The target was small ribosomal subunit protein bS6 from a candidate division WOR-3 bacterium. Its binding site covered a face of beta strands, with neighbouring loops and part of a helix.

Target sequence: MTNHNKYECVIILSEKMSEEEINKINNDLKNIFQNCGANNIVLDKKEKRKFAYPIKKLEYGYYLFYKFESPAETIDKIKESIKHNENILRSYFINYGRD

Starting nanobody (VHH) sequence: QVQLVESGGGLVQPGGSLRLSCAASGSSFSRLLMGWYRQAPGKQRELVAHIMDFGGTSYADSVKGRFTISRDNAKNTVYLQMNSLKPEDTAVYYCNELEVWLYDGDESRRSGGGSWGQGTQVTVSS

Computed backbone of the complex, before any changes:
């Protein structure tokens, strides 16, 4: 049987993005997660935070914290789908374990 | 390599509070993603909370609103403030570098999950 884990994906965006642009990326990411096999997708929080050191000359970024449930293979599919997105400065995937 | 020592566990009543500490050795602490994990008898170790090098925090659903992770990079220390404790929070608590799949541009890597310390026991019972 396929095992589902609780995952978190943290997406870091440029502080220079407008709220409108962030909303578009949010919608795009939720669709990507769903199409790759994620369920119960939630944007848990969005926070603007100062970096410990500049990333691409930026001092701040928007952190989008997504939680979802999926099989482990979904993570690689999501990674491949977003790897060329120039608006994403960095992403992290964290495994919280089984439901 | 960083060495980590957990402390601050104990026996508390339901509804009580404890503050766990995780002292690290090493000059690169401020760049680490750090996590608190717990393991109850007969169960797998599970991630409870994490804190990013840039300060972002996140929590397992079972502890959200009750636990707060923080860090003091000057003291090379990570903390877990645990409030409103429940019997199901009973476990050995461990800190470690957060296990992640990181992507920045076209490069991805897996990190974290190094050697585990002895942990600190938290017991919540009436």
């Amino acid at each position: 049987m396929t095992n589902h884990n609780k995952y978190e994906c943290v997406i870091i965006l440029s502080e220079k993005m407008s709220e409108e642009e962030i909303n578009k990326i949010n919608n795009d990411l939720k669709n990507i997660f769903q199409n790759c096999g994620a369920n119960n997708i939630v944007l848990d929080k969005k926070e603007k935070r100062k970096f410990a050191y500049p990333i691409k000359k930026l001092e701040y970024g928007y952190y989008l914290f997504y939680k979802f449930e999926s099989p482990a293979e979904t993570i690689d599919k999501i990674k491949e789908s977003i790897k060329h997105n120039e608006n994403i400065l960095r992403s992290y995937f964290i495994n919280y374990g089984r439901d | 390599q960083v060495q980590l020592v957990e402390s601050g566990g104990g026996l508390v009543q339901p509804g009580g509070s404890l503050r766990l500490s995780c002292a690290a050795s090493g000059s690169s602490f401020s760049r680490l993603l750090m996590g608190w994990y717990r393991q109850a008898p007969g169960k797998q170790r599970e991630l409870v909370a994490h804190i990013m090098d840039f300060g972002g925090t996140s929590y397992a659903d079972s502890v959200k609103g009750r636990f707060t992770i923080s860090r003091d990079n000057a003291k090379n220390t990570v903390y877990l403030q645990m409030n409103s404790l429940k019997p199901e929070d009973t476990a050995v608590y461990y800190c470690n570098e957060l296990e992640v799949w990181l992507y920045d541009g076209d490069e991805s890597r897996r990190s974290g999950g190094g050697s585990w310390g002895q942990g600190t026991q938290v017991t919540v019972s009436s």

All structures and outcomes here were computed, and none came from an assay. Numbering is sequential along each chain, not an antibody scheme.

Initially, the binder's CDR3 made backbone hydrogen bonds to target Ser91 and Phe93, while CDR2 reached target Glu8, Lys45 and Lys67.

In trial 1, Asp53Lys + Leu98Tyr + Ser108Tyr greatly loosened the predicted hold on the target. Binder Leu98 had rested on target Ile94, and binder Ser108 had hydrogen-bonded to target Lys79. Tyrosines may have crowded these spots, but the variant could not be placed reliably.

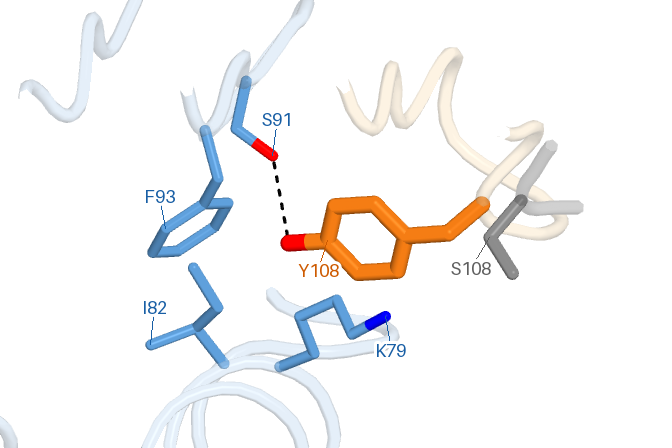
Ser108Tyr near target Lys79 and Phe93, with the old side chain gray, the new orange and target residues blue. Each close-up shows one of several predicted models, with close polar atoms joined by dashes; some don't hold up in repeat predictions, and the text doesn't count them.

Trial 2 was Phe54Gly + Gly56Arg; relative to the running best, modelled binding deteriorated. Glycine removed the ring that lay against target Tyr63. The arginine formed a salt bridge with target Asp44 but sat near positive Lys45, and three CDR2 hydrogen bonds disappeared, suggesting a disturbed loop.

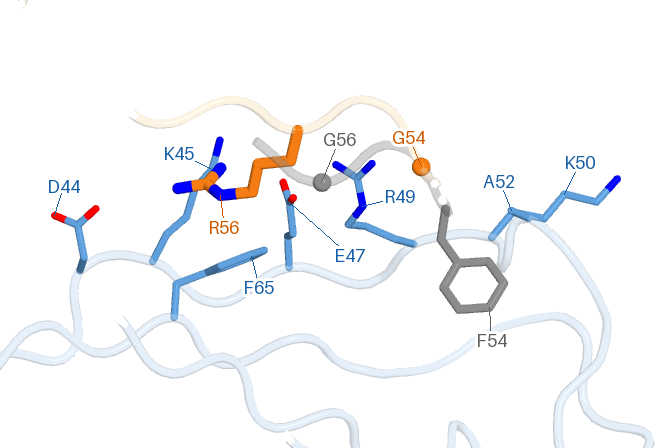
Phe54Gly + Gly56Arg near target Asp44, Lys45 and Arg49.

Ser58Thr + Leu102Phe, in trial 3, gave a poorer predicted binder. Binder residue 58 lost its hydrogen bond to target Glu8 despite keeping a hydroxyl, and the phenylalanine leaned on target Arg90 instead of Tyr92. Either change could have been responsible.

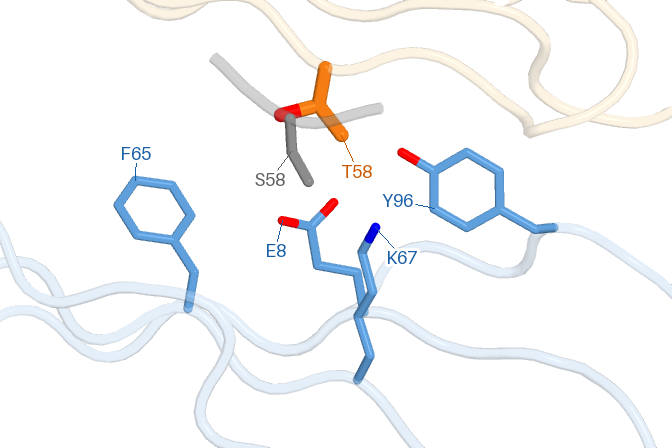
Ser58Thr near target Glu8 and Tyr96.

Trial 4 introduced His50Ile + Gly55Tyr, and computed affinity worsened sharply. Binder His50 had hydrogen-bonded to target Glu8 and touched Ile94, while the glycine had grazed target Arg49. Without a dependable model of the complex, the cause remained open.

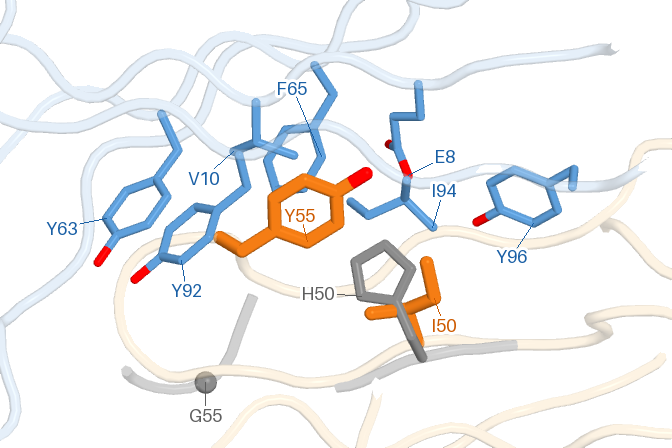
His50Ile + Gly55Tyr laid onto the earlier pose, near target Glu8, Tyr63 and Ile94.

Against the running best, Met52Leu + Tyr103Phe won on predicted binding in trial 5. The leucine kept contact with target Tyr92 and added Val10. The phenylalanine gave up a hydrogen bond to the backbone of target Lys83 but settled against Lys79 and Phe93. Better hydrophobic fit was plausible at either position, and both mutations were carried forward.

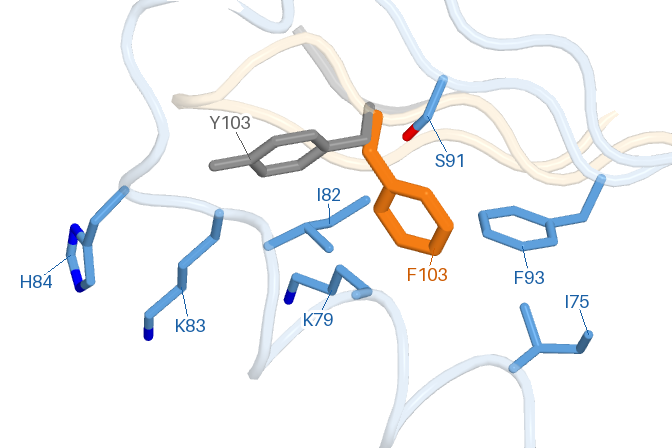
Tyr103Phe near target Lys79, Lys83 and Phe93.

With Thr57Phe + Glu107Thr in trial 6, the modelled hold tightened. Binder residue 57 kept its backbone hydrogen bond to target Lys45 and now lay against Arg49; arginine's flat, charged end often suits aromatic rings. Binder residue 107 made no lasting contact in either form. Both mutations were kept.

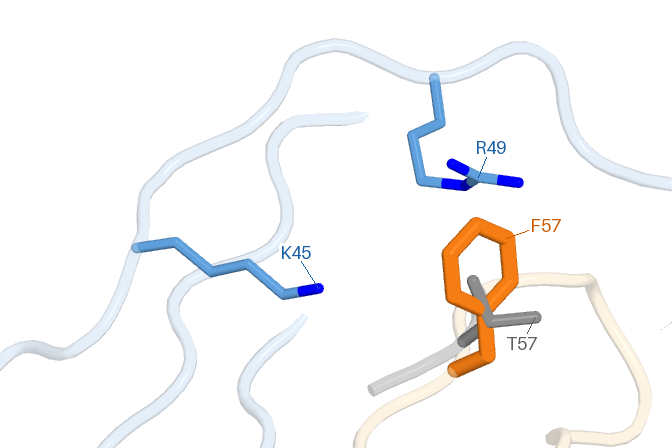
Thr57Phe near target Lys45 and Arg49.

Trial 7 was Gly56Arg alone, and predicted binding deteriorated greatly. The glycine had skimmed target Arg49, Tyr63 and Phe65. Arginine found no stable partner, and contacts with target Val10, Ala52 and Tyr92 were lost elsewhere. Together with trial 2, this suggested that a long, positive side chain displaced the loop.

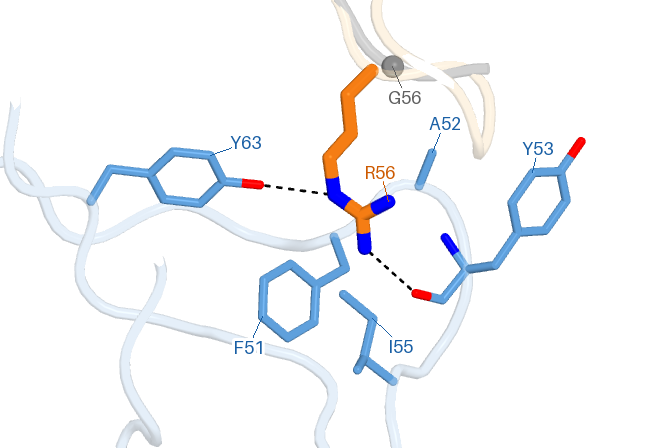
Gly56Arg near target Ala52 and Tyr63, with the old binder laid onto the new pose.

Gly113Pro, in trial 8, gave a better predicted binder and was retained. Neither residue steadily touched the target, but binder Glu99 gained hydrogen bonds to target Asn95. Proline restricts the backbone, so it may have steadied CDR3 in a useful shape.

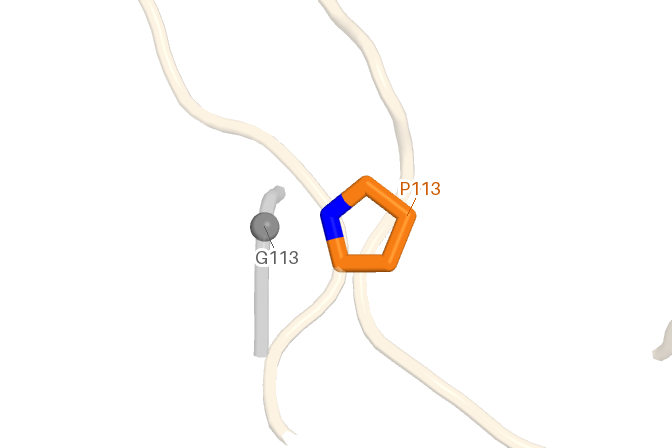
Gly113Pro, with the old binder laid onto the new pose and no target residue close enough to draw.

Trial 9 introduced Leu52Tyr + Asp104Phe, and computed affinity was roughly maintained. The tyrosine added a hydrogen bond to target Glu8 and contact with Ile94, while the phenylalanine met target Arg90. Losses elsewhere, including binder Ser30's contacts with target Tyr53, may have offset these gains. Neither mutation was kept.

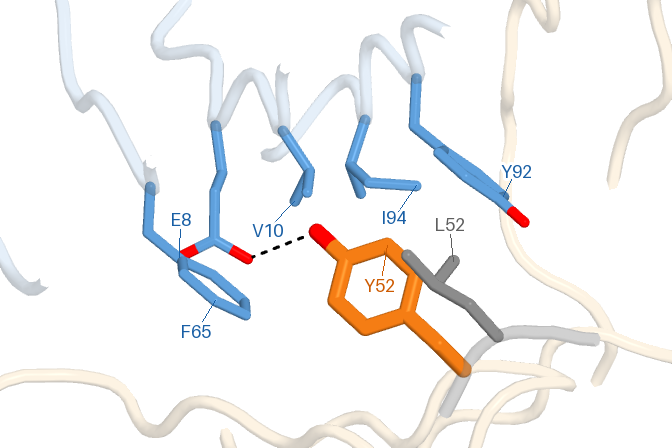
Leu52Tyr near target Glu8, Val10 and Tyr92.

Against the running best, Leu52Ile + Glu99Tyr + Leu102Tyr lost on predicted binding in trial 10. Each position surrendered something: binder residue 52 no longer reached target Val10, residue 99 kept only its backbone bond to target Asn95, and residue 102 left target Arg90. Their costs could not be separated.

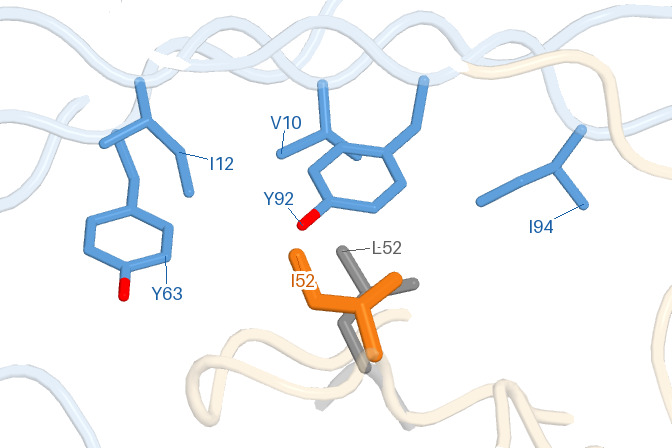
Leu52Ile near target Val10 and Tyr92.

With His50Ile + Trp101Thr + Phe103Leu in trial 11, the modelled hold tightened, and all three were carried forward. The isoleucine retained only target Ile94. The threonine let go of target Ile75 and Lys79 but kept Phe93, while the leucine added Ile82 in the target helix. Both CDR3 backbone bonds survived, suggesting that this pairing did not require large rings. His50Ile, part of the trial 4 loss, was evidently tolerable in this company.

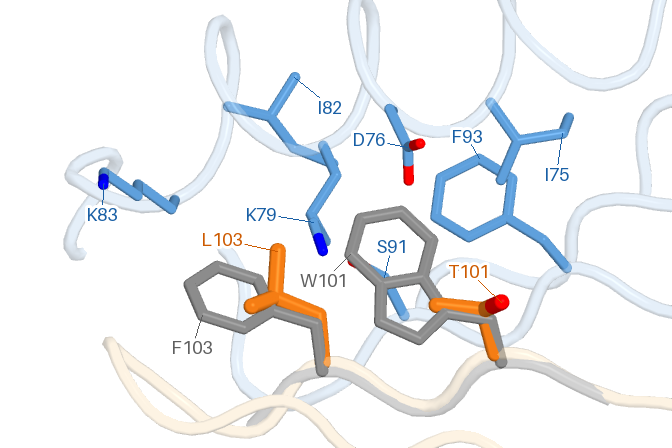
Trp101Thr + Phe103Leu near target Lys79, Ile82 and Phe93.

Trial 12 was Tyr59Thr; predicted binding persisted about unchanged. This position hydrogen-bonded to target Lys67 through its backbone, which probably explains why threonine served equally well. The running best kept tyrosine.

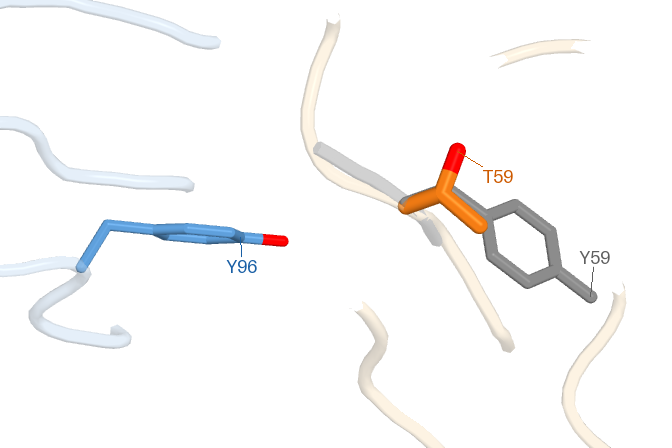
Tyr59Thr near target Tyr96.

Tyr59Arg + Val100Gln, in trial 13, gave a poorer predicted binder. Arginine preserved the backbone bond but brought positive charge near target Lys45. Glutamine kept valine's contact with target Ile94 and lost Tyr92. Repulsion, reduced hydrophobic cover or both could account for the decline.

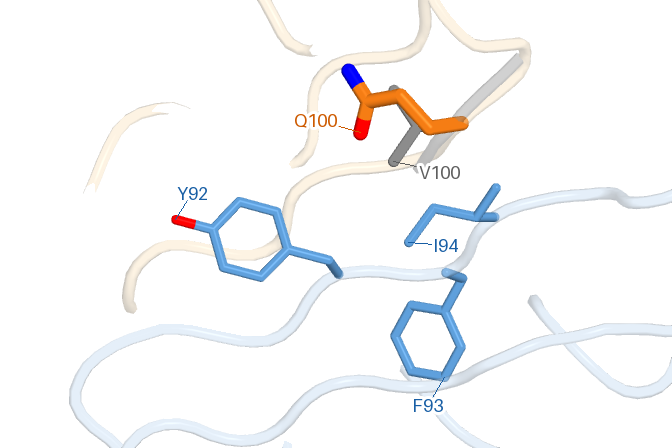
Val100Gln near target Tyr92 and Ile94.

Trial 14 introduced Asp53Met + Ser58Arg, and computed affinity worsened greatly. Methionine exchanged a salt bridge to target Arg90 and a hydrogen bond to Tyr92 for simple contact with that tyrosine. Arginine lost serine's hydrogen bond to target Glu8 and approached positive Lys67. Both mutations appeared to spoil well-matched polar pairs.

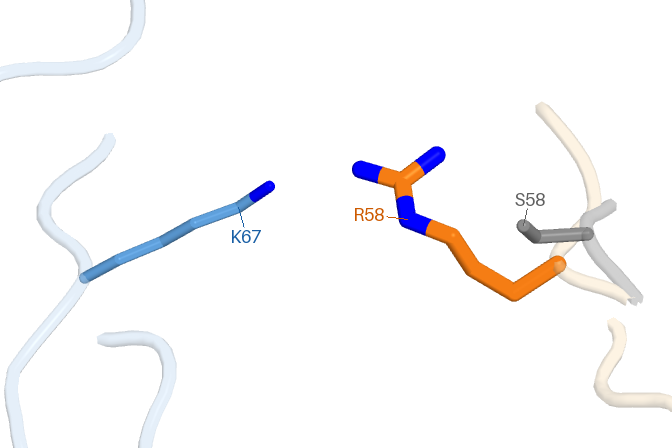
Ser58Arg near target Lys67, with the old binder laid onto the new pose.

Against the running best, Leu52Trp lost heavily on predicted binding in trial 15. Tryptophan touched target Ile94 as well as Val10 and Tyr92, but binder Leu33 left target Tyr92, and binder Phe54 left target Tyr53 and Ile55. Tyrosine had been accommodated here in trial 9, so the larger double ring may have pushed its neighbours aside.

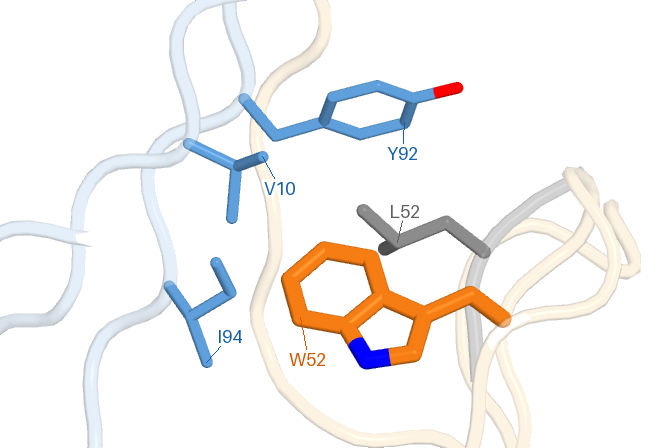
Leu52Trp near target Val10, Tyr92 and Ile94.

With Gly55Tyr in trial 16, the modelled hold loosened. The position's backbone hydrogen bond switched from target Tyr63 to Arg49, and the tyrosine touched target Ala52, which lost its backbone bond to binder Phe54. Glycine probably allowed a better-fitting turn.

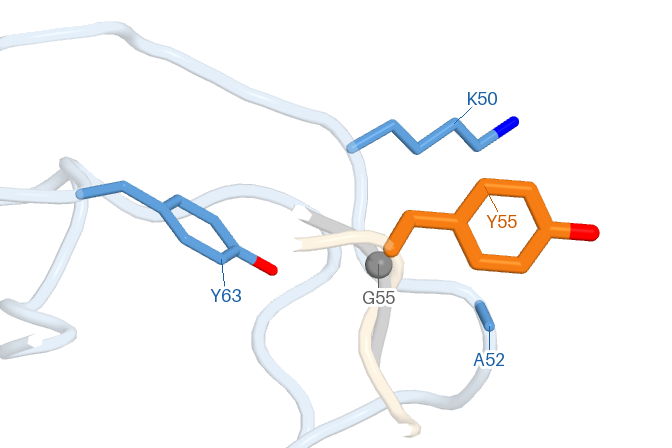
Gly55Tyr near target Ala52 and Tyr63.

Trial 17 was Leu52Asn + Val100Thr + Leu102Ser; predicted binding deteriorated severely. All three original side chains had rested on target Tyr92. No trustworthy placement emerged, but the polar replacements plausibly dismantled the hydrophobic cluster around that ring.

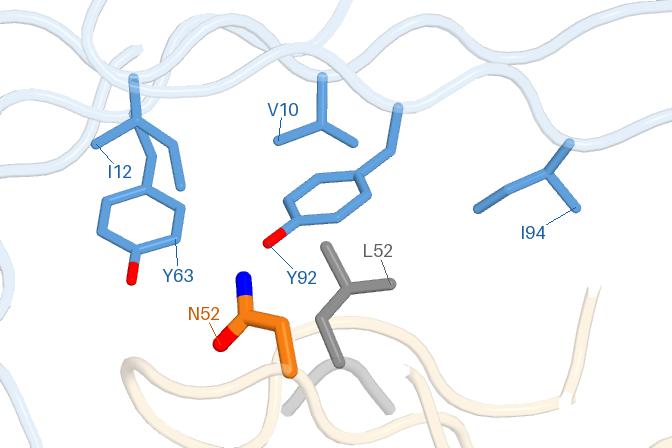
Leu52Asn near target Val10 and Tyr92.

The best design overall came from trial 11 and was predicted to bind far better than the start. It carried His50Ile + Met52Leu + Thr57Phe + Trp101Thr + Tyr103Leu + Glu107Thr + Gly113Pro, and its interface was modelled with confidence.

Final sequence: QVQLVESGGGLVQPGGSLRLSCAASGSSFSRLLMGWYRQAPGKQRELVAIILDFGGFSYADSVKGRFTISRDNAKNTVYLQMNSLKPEDTAVYYCNELEVTLLDGDTSRRSGPGSWGQGTQVTVSS

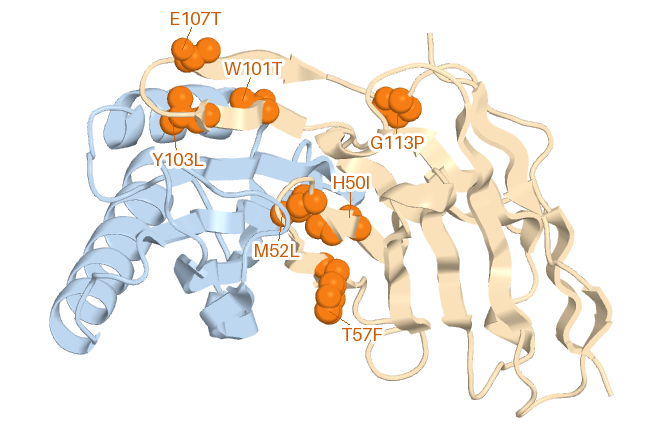
The final complex, with the target pale blue, the binder pale orange and the changed side chains as orange spheres.

The predictions favored a binder that covered target Val10, Tyr92 and Ile94 with medium-sized hydrophobic side chains, here binder Leu33, Ile50, Leu52, Leu98, Val100 and Leu102. Binder residues 99, 101 and 103 paired their backbones with the target strand, with leucine at 103 reaching the helix and proline at 113 perhaps supporting the loop. Around this core, they favored binder Asp53 facing target Arg90, binder Ser58 facing target Glu8, aromatic rings at binder positions 54 and 57, and glycines at 55 and 56, although several of these preferences rested on combined mutations.

The clearest things to avoid in the binder were tryptophan at 52, tyrosine at 55 and arginine at 56, each unfavorable when modelled alone. Less directly, the predictions also argued against polar replacements around target Tyr92 and added positive charge near target Lys45 and Lys67.